We started with a nanobody that had no settled place on its target, an aldehyde-activating protein from Pseudomonadota: the model could not position it with confidence. All structures here were computed rather than measured, as was every verdict on whether a swap strengthened, weakened or maintained binding.

The target: MYTASCLCGAIALEIDAAIDAVQLCHCRECQKAQGGAFVAVAPVPRDALRLVRGADQLASYSASPGKRRVFCRDCGSPVYSERLDAPQTVRLRVGLIDGPLAAPVDGHAFTREQVCWFHIGDDAPRHEGPRPV

The starting nanobody: QVQLQESGGGLVQPGGSLRLSCAASGFTLSDYDMSWVRQAPGEGREWVSSISGGDGDTYYADSVKGRFTIARDNVKNTLYLLMDSLKSDDTAVYYCARHDEKVPLTLSWGQGTQVTVSS

This is the structural model for those sequences.
Amino acid sequence: MYTASCLCGAIALEIDAAIDAVQLCHCRECQKAQGGAFVAVAPVPRDALRLVRGADQLASYSASPGKRRVFCRDCGSPVYSERLDAPQTVRLRVGLIDGPLAAPVDGHAFTREQVCWFHIGDDAPRHEGPRPV
Amino acid sequence: QVQLQESGGGLVQPGGSLRLSCAASGFTLSDYDMSWVRQAPGEGREWVSSISGGDGDTYYADSVKGRFTIARDNVKNTLYLLMDSLKSDDTAVYYCARHDEKVPLTLSWGQGTQVTVSS
């Protein structure tokens, strides 16, 4: 079990699932949404994610059809994203997890859009487009 | 308060058709993303189909593409799942679900309607 919180602490989550790996997405939307080189996520079952507080602080944005990015309206922390074509799973932003996460990066999606000022230093698989199913 | 009531299930032969209905009350159905999810005996829940709030874009699991159609009637505030070419693998309890923009873990569910496909 993990706990997670946004920067201002208004949103708190409990995660009742194993997180064995971190996935990185280098696509341009993820760069803009995070303000960095990539987004770091863990896919978790929707039923495993419990909102402890902060329902009124959740806000969302859809840049692409059928995908919703959820963030804290007060501090701007990205929280998770979800897709209508796979609604049983949410993609949790692992940076919000309280305390250490021992899971390694297991892959990089959309490296064809990777920023030129950051170099991948691990040996995890690199995919020019989406991760294989 | 939000309420969802599924109906239209039943016993049907393989190759048959059914239309499931989900009557919604306490909210405007077309403002929300809505899904159909099914659960076969002894199995976890399986997503079937979704329709987006507003624009009404539709999405289908690979197992039902070309056979099932999700639709809504905004006047009746009702969601539908039109099922054609039914197979024994489609036997399940079917639930409609409302996606809540504020509570990512919790979908609002109906009680479900049983669909049984057998010869």
């Amino acid at each position: 079990m993990y706990t997670a919180s946004c920067l201002c602490g208004a949103i708190a989550l409990e995660i009742d699932a194993a997180i064995d790996a971190v996935q990185l997405c280098h696509c341009r939307e993820c760069q803009k949404a995070q303000g960095g080189a990539f987004v770091a996520v863990a896919p978790v079952p929707r039923d495993a994610l419990r909102l402890v507080r902060g329902a009124d602080q959740l806000a969302s944005y859809s840049a692409s059809p059928g995908k919703r990015r959820v963030f804290c309206r007060d501090c701007g922390s990205p929280v998770y994203s979800e897709r209508l074509d796979a609604p049983q799973t949410v993609r949790l932003r692992v940076g919000l997890i309280d305390g250490p996460l021992a899971a390694p990066v297991d892959g990089h999606a959309f490296t064809r859009e990777q920023v030129c000022w950051f170099h991948i230093g691990d040996d995890a698989p690199r995919h020019e487009g989406p991760r294989p199913v | 308060q939000v309420q969802l009531q599924e109906s239209g299930g039943g016993l049907v032969q393989p190759g048959g058709s059914l239309r499931l209905s989900c009557a919604a009350s306490g909210f405007t159905l077309s403002d929300y993303d809505m899904s159909w999810v099914r659960q076969a005996p002894g199995e976890g829940r399986e997503w079937v189909s979704s329709i987006s709030g507003g624009d009404g874009d539709t999405y289908y699991a690979d197992s039902v593409k070309g056979r099932f159609t999700i639709a809504r009637d905004n006047v009746k505030n009702t969601l539908y799942l039109l099922m054609d070419s039914l197979k024994s693998d489609d036997t399940a309890v079917y639930y409609c679900a409302r996606h809540d923009e504020k509570v990512p873990l919790t979908l609002s569910w109906g009680q479900g309607t049983q669909v049984t496909v057998s010869s």

Residues are numbered sequentially along each chain, not by an antibody scheme. Every swap was made in the binder, on the best design so far, which I will call the baseline.

The first design, D33M, was predicted to be deleterious. It replaced a short, acidic CDR1 side chain with a flexible, hydrophobic one. Neither version had a reliable placement, so no contact could explain the decline.

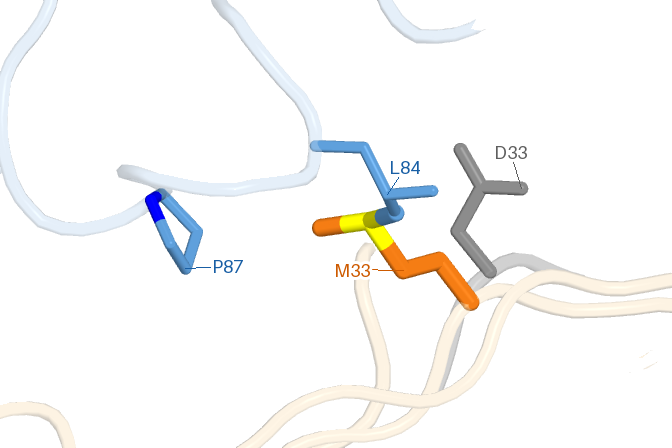
The D33M swap with target Leu84 and Pro87, showing the old side chain in gray, the new one in orange and target residues in blue. These views use one predicted model apiece and draw its polar contacts as dashes; a bond that most other predictions lack is treated as absent in the text.

In CDR3, P104V underperformed in silico. Proline restricts the backbone, and valine may have loosened the loop, but that was only an inference, since the binding mode remained undefined.

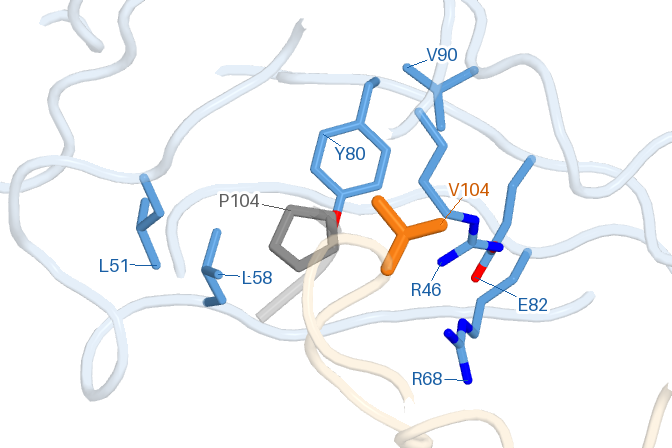
P104V, with target residues including Leu51, Leu58 and Tyr80.

D31R+E101Q+V103N+L107I was expected to reduce affinity. It removed two negative charges, added a positive one, made position 103 polar and reshaped the side chain at 107. With no dependable interface, the loss could not be assigned to any one swap.

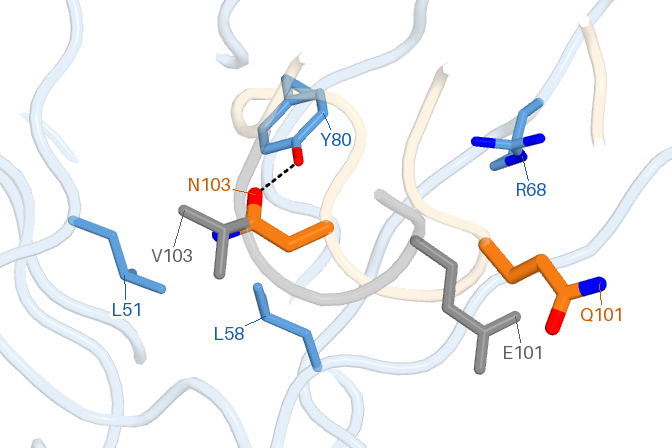
E101Q+V103N, with target Leu51, Leu58, Arg68 and Tyr80.

Y32D was predicted to be neutral. Exchanging an aromatic ring for a small acid in CDR1 left the binder's position as uncertain as before, and the starting design remained the baseline.

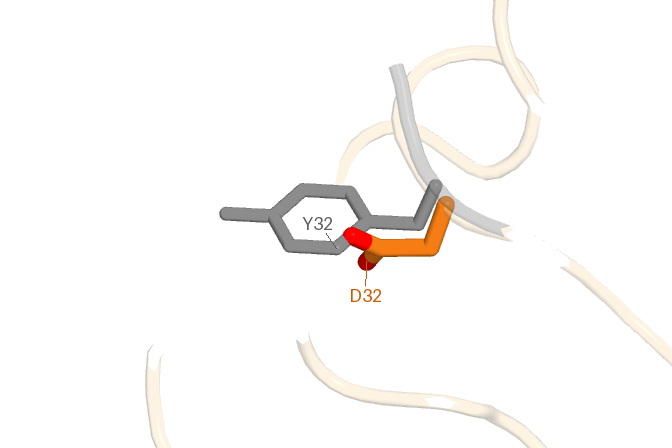
Y32D, with no target residue near enough to draw.

With H99L+L105D, the nanobody was less likely to bind, by the model. CDR3 gained a hydrophobic side chain at its base and traded another for a charge farther along. There were no trustworthy contacts to say which mattered.

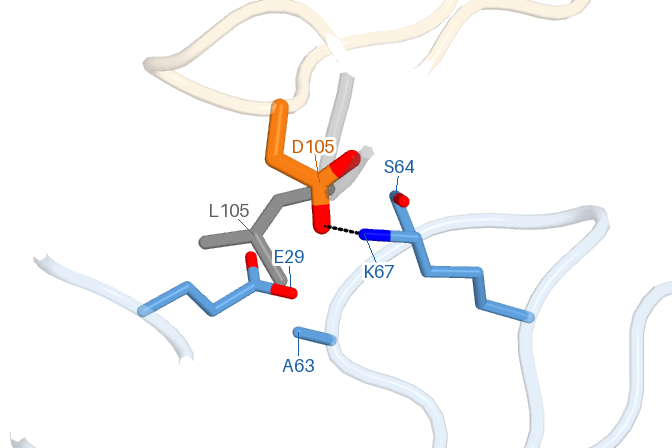
L105D, with the old binder laid onto the new pose beside target Glu29, Ala63, Ser64 and Lys67.

In CDR2, S50G was predicted to be damaging. Glycine removed a hydroxyl group and allowed more backbone freedom, but the complex was too uncertain to reveal a cause.

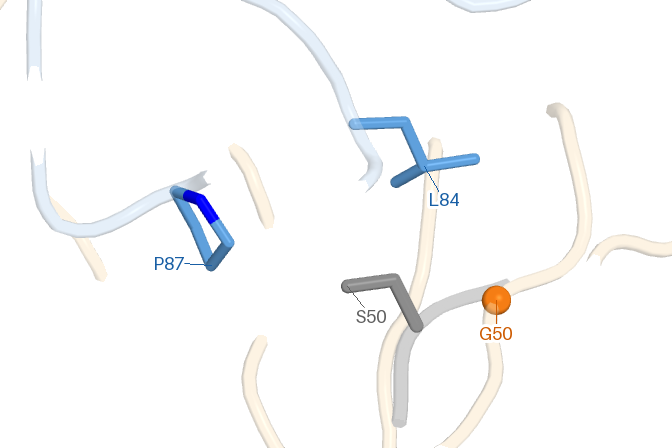
S50G, with target Leu84 and Pro87.

S52F+Y59L+E101M+L105V underperformed the baseline in silico. Three polar or charged side chains became hydrophobic, and the one at 105 became shorter. Making CDR2 and CDR3 greasier in this way did not give the binder a definite site.

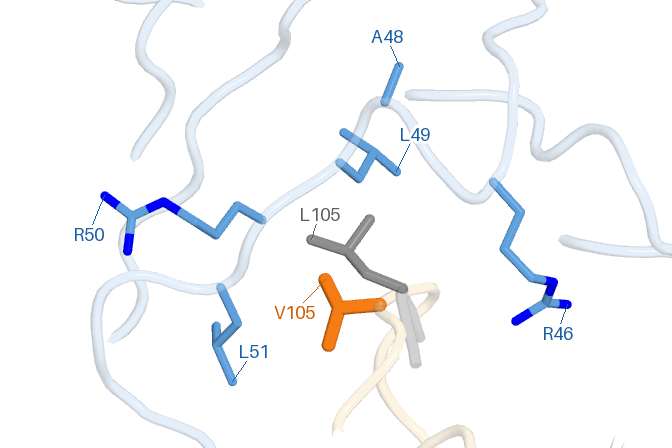
L105V, with target residues including Arg46, Leu49 and Leu51.

The pair S50Y+Y59D was expected to lower affinity. It added a bulky ring at one end of CDR2 and replaced a ring with an acid at the other. Again, no credible contacts were available to interpret.

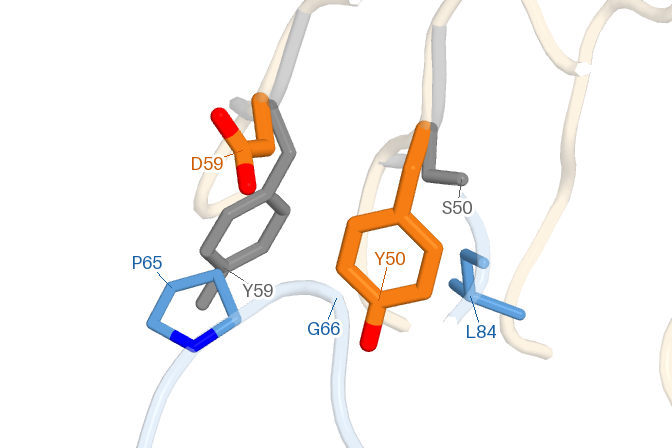
S50Y+Y59D, with the old binder laid onto the new pose beside target Pro65, Gly66 and Leu84.

P104Y was predicted to be tolerated, with no real gain. The tyrosine grazed target Leu49 and Leu51. An aromatic ring can suit such hydrophobic neighbours, but this contact was perhaps too light to help, and the swap was not kept.

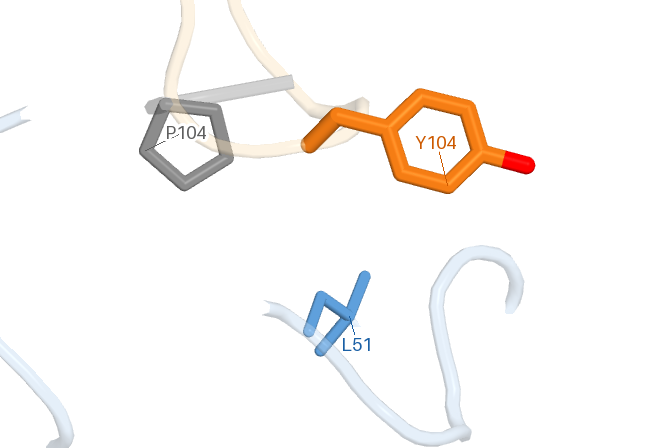
P104Y, with the old binder laid onto the new pose beside target Leu51.

D55G was predicted to be beneficial and became the baseline. The binder now had an interpretable placement, yet its Gly55 made no consistent contact with the target. The benefit may have been indirect, through a more relaxed CDR2 turn or the removal of a negative charge.

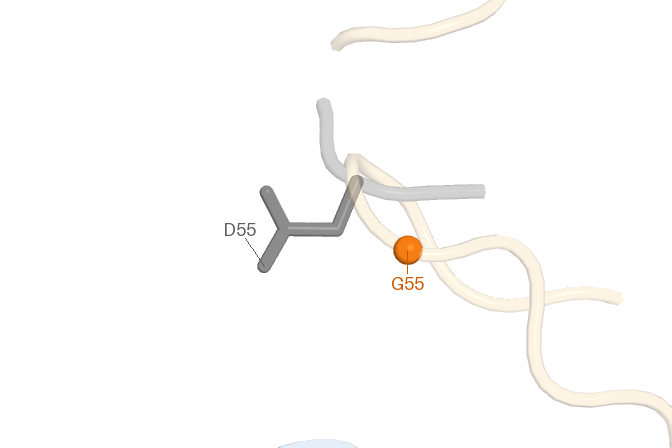
D55G, with no target residue within drawing distance.

On that baseline, D33L+E101Y+K102L+P104L was predicted to be severely damaging. Binder Asp33 had formed a salt bridge with target Arg68 and rested against Leu84. Binder Pro104 had made a backbone hydrogen bond to target Arg46 while lying against Leu58 and Tyr80, whereas binder Glu101 and Lys102 had only skimmed the surface. After the swaps, the placement became uncertain. Leucine could not supply the salt bridge, which was one plausible cause among four changes.

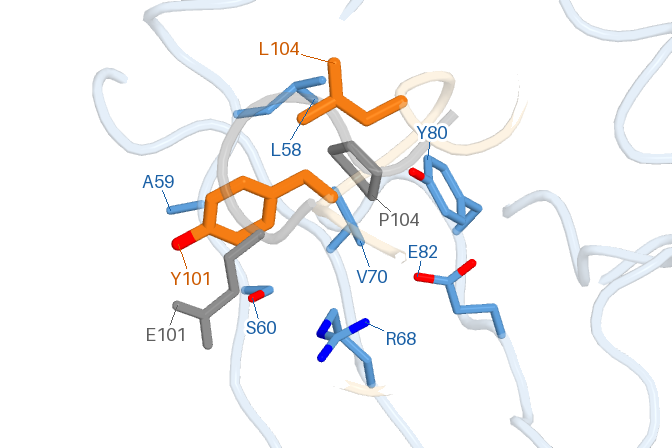
P104L+E101Y, with the variant laid onto the earlier pose near target Leu58, Ser60, Arg68 and Tyr80.

D31S+H99P+V103H+L107I was much less likely to bind, by the model. Binder His99 had leaned on target Leu84, while binder Val103 and Leu107 had just brushed target Ala55 and Arg46, respectively. Binder Asp31 had no lasting partner. The new design could not be placed reliably. Proline may have distorted the base of CDR3, although this design did not test it alone.

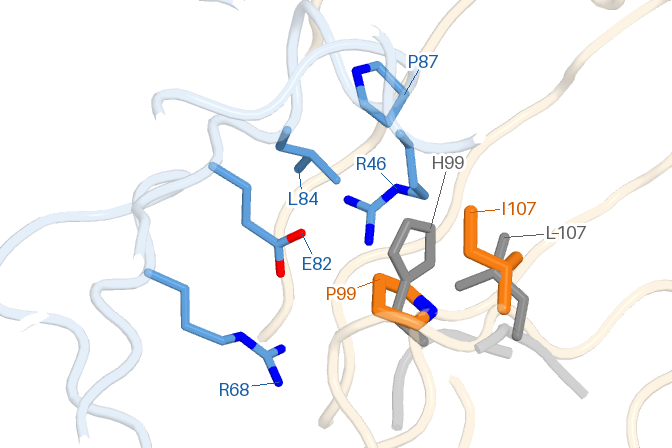
H99P+L107I, with target Arg46, Arg68, Glu82, Leu84 and Pro87.

Y32D+Y59R+H99W+L107I was expected to enhance affinity greatly, and all four swaps entered the baseline. The binder shifted on the target. Where its His99 had met only target Leu84, Trp99 lay against target Arg68, Glu82, Arg83 and Leu84. A broad indole ring can cover both a leucine and the hydrocarbon stems of long, charged side chains.

Binder Tyr59 had rested on target Leu84 and Asp85. The arginine replacing it formed a salt bridge with Asp85, hydrogen-bonded to the backbone of target Pro65 and packed against Pro65 and Lys67, although it came close to the positive charges of target Lys67 and Arg83. Binder Ile107 nestled against target Arg46, Leu84 and Pro87, where leucine had only grazed Arg46. Binder position 32, previously out of steady contact, lightly touched target Arg68.

Elsewhere, binder Asp33 left target Leu84, met Pro65 and gained hydrogen bonds to Ser62 and the Gly66 backbone. Binder Trp47 lost its contact with target Pro87, and binder Ser50 its hydrogen bond to the target's Leu84 backbone. The new contacts suggested roles for positions 59, 99 and 107, but no single swap could take the credit.

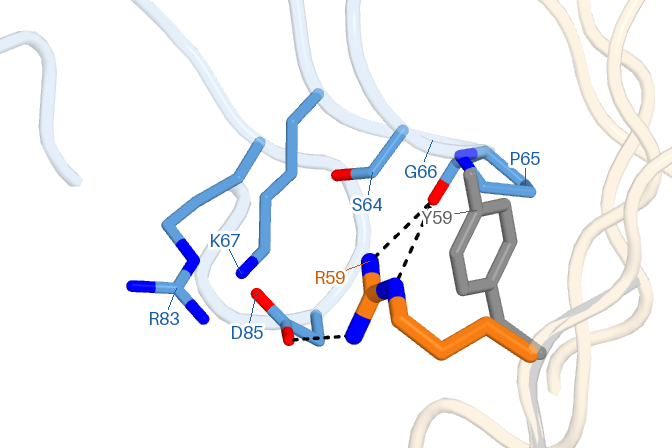
Y59R, with the old binder laid onto the new pose near target Pro65, Lys67, Arg83 and Asp85.

R59K+I107R was predicted to be strongly deleterious, and the defined binding mode disappeared. Lysine kept the charge at 59 but lacked arginine's branched head, which may have been needed to reach both target Asp85 and the Pro65 backbone. Arginine at 107 put a positive charge where isoleucine had packed against target Arg46, Leu84 and Pro87. Either swap, or both, could have been responsible.

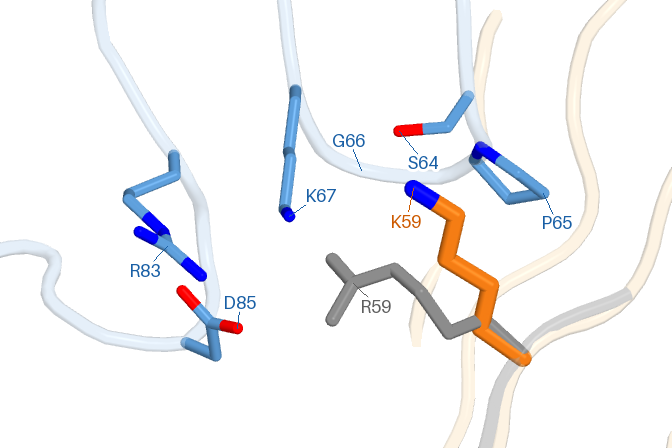
R59K, with the variant laid onto the earlier pose near target Pro65, Lys67, Arg83 and Asp85.

D31S+G54D outperformed the baseline in silico and was carried forward. In effect, it moved a negative charge from CDR1 to CDR2. Neither position engaged the target steadily before or after, and binder Ser52 even lost its contact with target Pro65, so the contacts did not explain the gain.

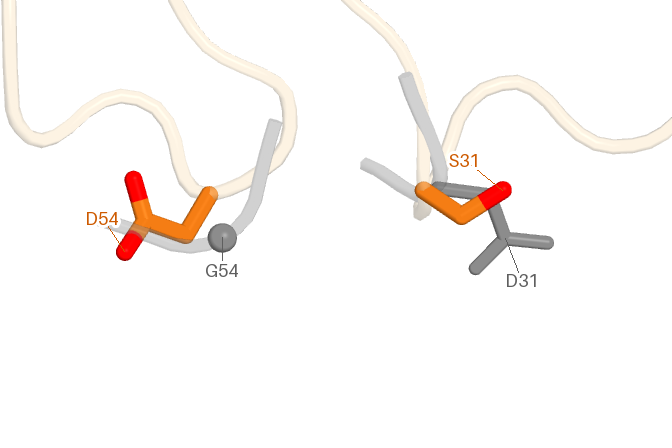
D31S+G54D, with no target residue close enough to show.

A large drop in affinity was expected for D33S+S35D+R59G+P104V. It shortened binder Asp33, which had hydrogen-bonded to target Ser62 and Gly66, and removed the arginine that had paired with target Asp85. It also placed a charge where binder Ser35 had touched target Leu84, and replaced the proline resting on target Leu51 and Leu58. No convincing placement remained, and with so much disturbed, the causes could not be separated.

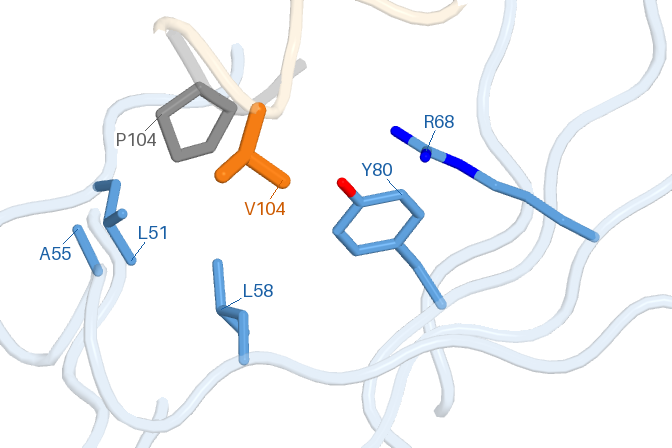
P104V, with target Leu51, Ala55, Leu58, Arg68 and Tyr80.

The single swap W99P was predicted to be highly damaging. Proline kept contact with target Arg68 but gave up Glu82, Arg83 and Leu84. Binder Leu105 also lost target Val90, and although binder Arg59 no longer sat near the like charge of target Arg83, that evidently did not compensate. This design isolated position 99 as important, though the cost could have come from lost packing, proline's backbone constraints, or both.

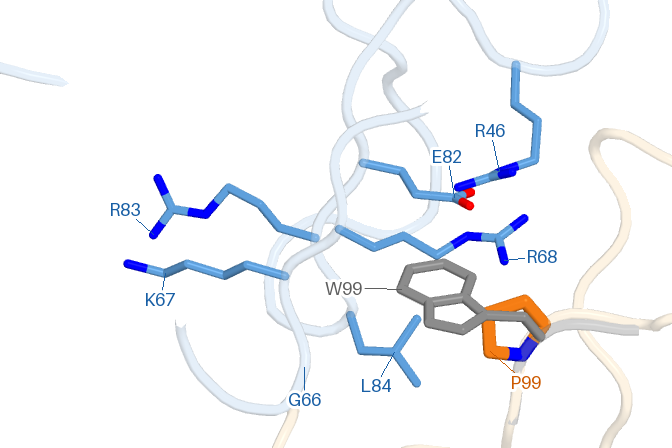
W99P, with target residues including Arg68, Glu82, Arg83 and Leu84.

The best design overall therefore carried D31S+Y32D+G54D+D55G+Y59R+H99W+L107I. It far outperformed the start in silico, although its interface was predicted with only moderate confidence.

Its sequence: QVQLQESGGGLVQPGGSLRLSCAASGFTLSSDDMSWVRQAPGEGREWVSSISGDGGDTRYADSVKGRFTIARDNVKNTLYLLMDSLKSDDTAVYYCARWDEKVPLTISWGQGTQVTVSS

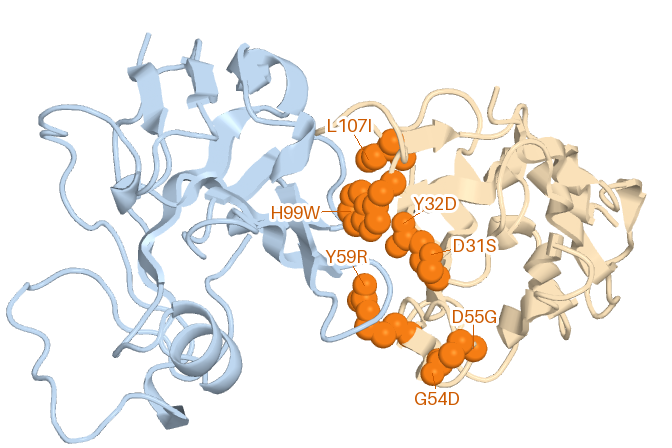
The whole final complex, with the target in pale blue, the binder in pale orange and side chains that differ from the start as orange spheres.

So what did this target want from a binder? The predictions favored a large aromatic side chain at binder position 99, with tryptophan spanning target Arg68, Glu82, Arg83 and Leu84. They favored hydrophobic residues farther along CDR3: Pro104 against target Leu51 and Leu58, Ile107 against target Arg46, Leu84 and Pro87, and Leu105 against target Leu49, Tyr80 and Val90, with its backbone hydrogen-bonded to Arg46.

For the target loop from Ser62 to Gly66, they favored polar partners: an aspartate at binder position 33 to accept hydrogen bonds, and an arginine at 59 to link that loop to target Asp85. Binder Ser50 and Asp57 added packing on target Pro65, while binder Ser35 and framework Trp47 covered target Leu84. Swaps outside the contact surface, D55G and the pair D31S+G54D, were also predicted to help.

The clearest thing to avoid was proline at 99. Designs that replaced binder Asp33 or Arg59, put valine at 104, or introduced a charge at 35, 105 or 107 also fared worse in the model, though most of that evidence came from combined swaps, and some from designs with no reliable placement.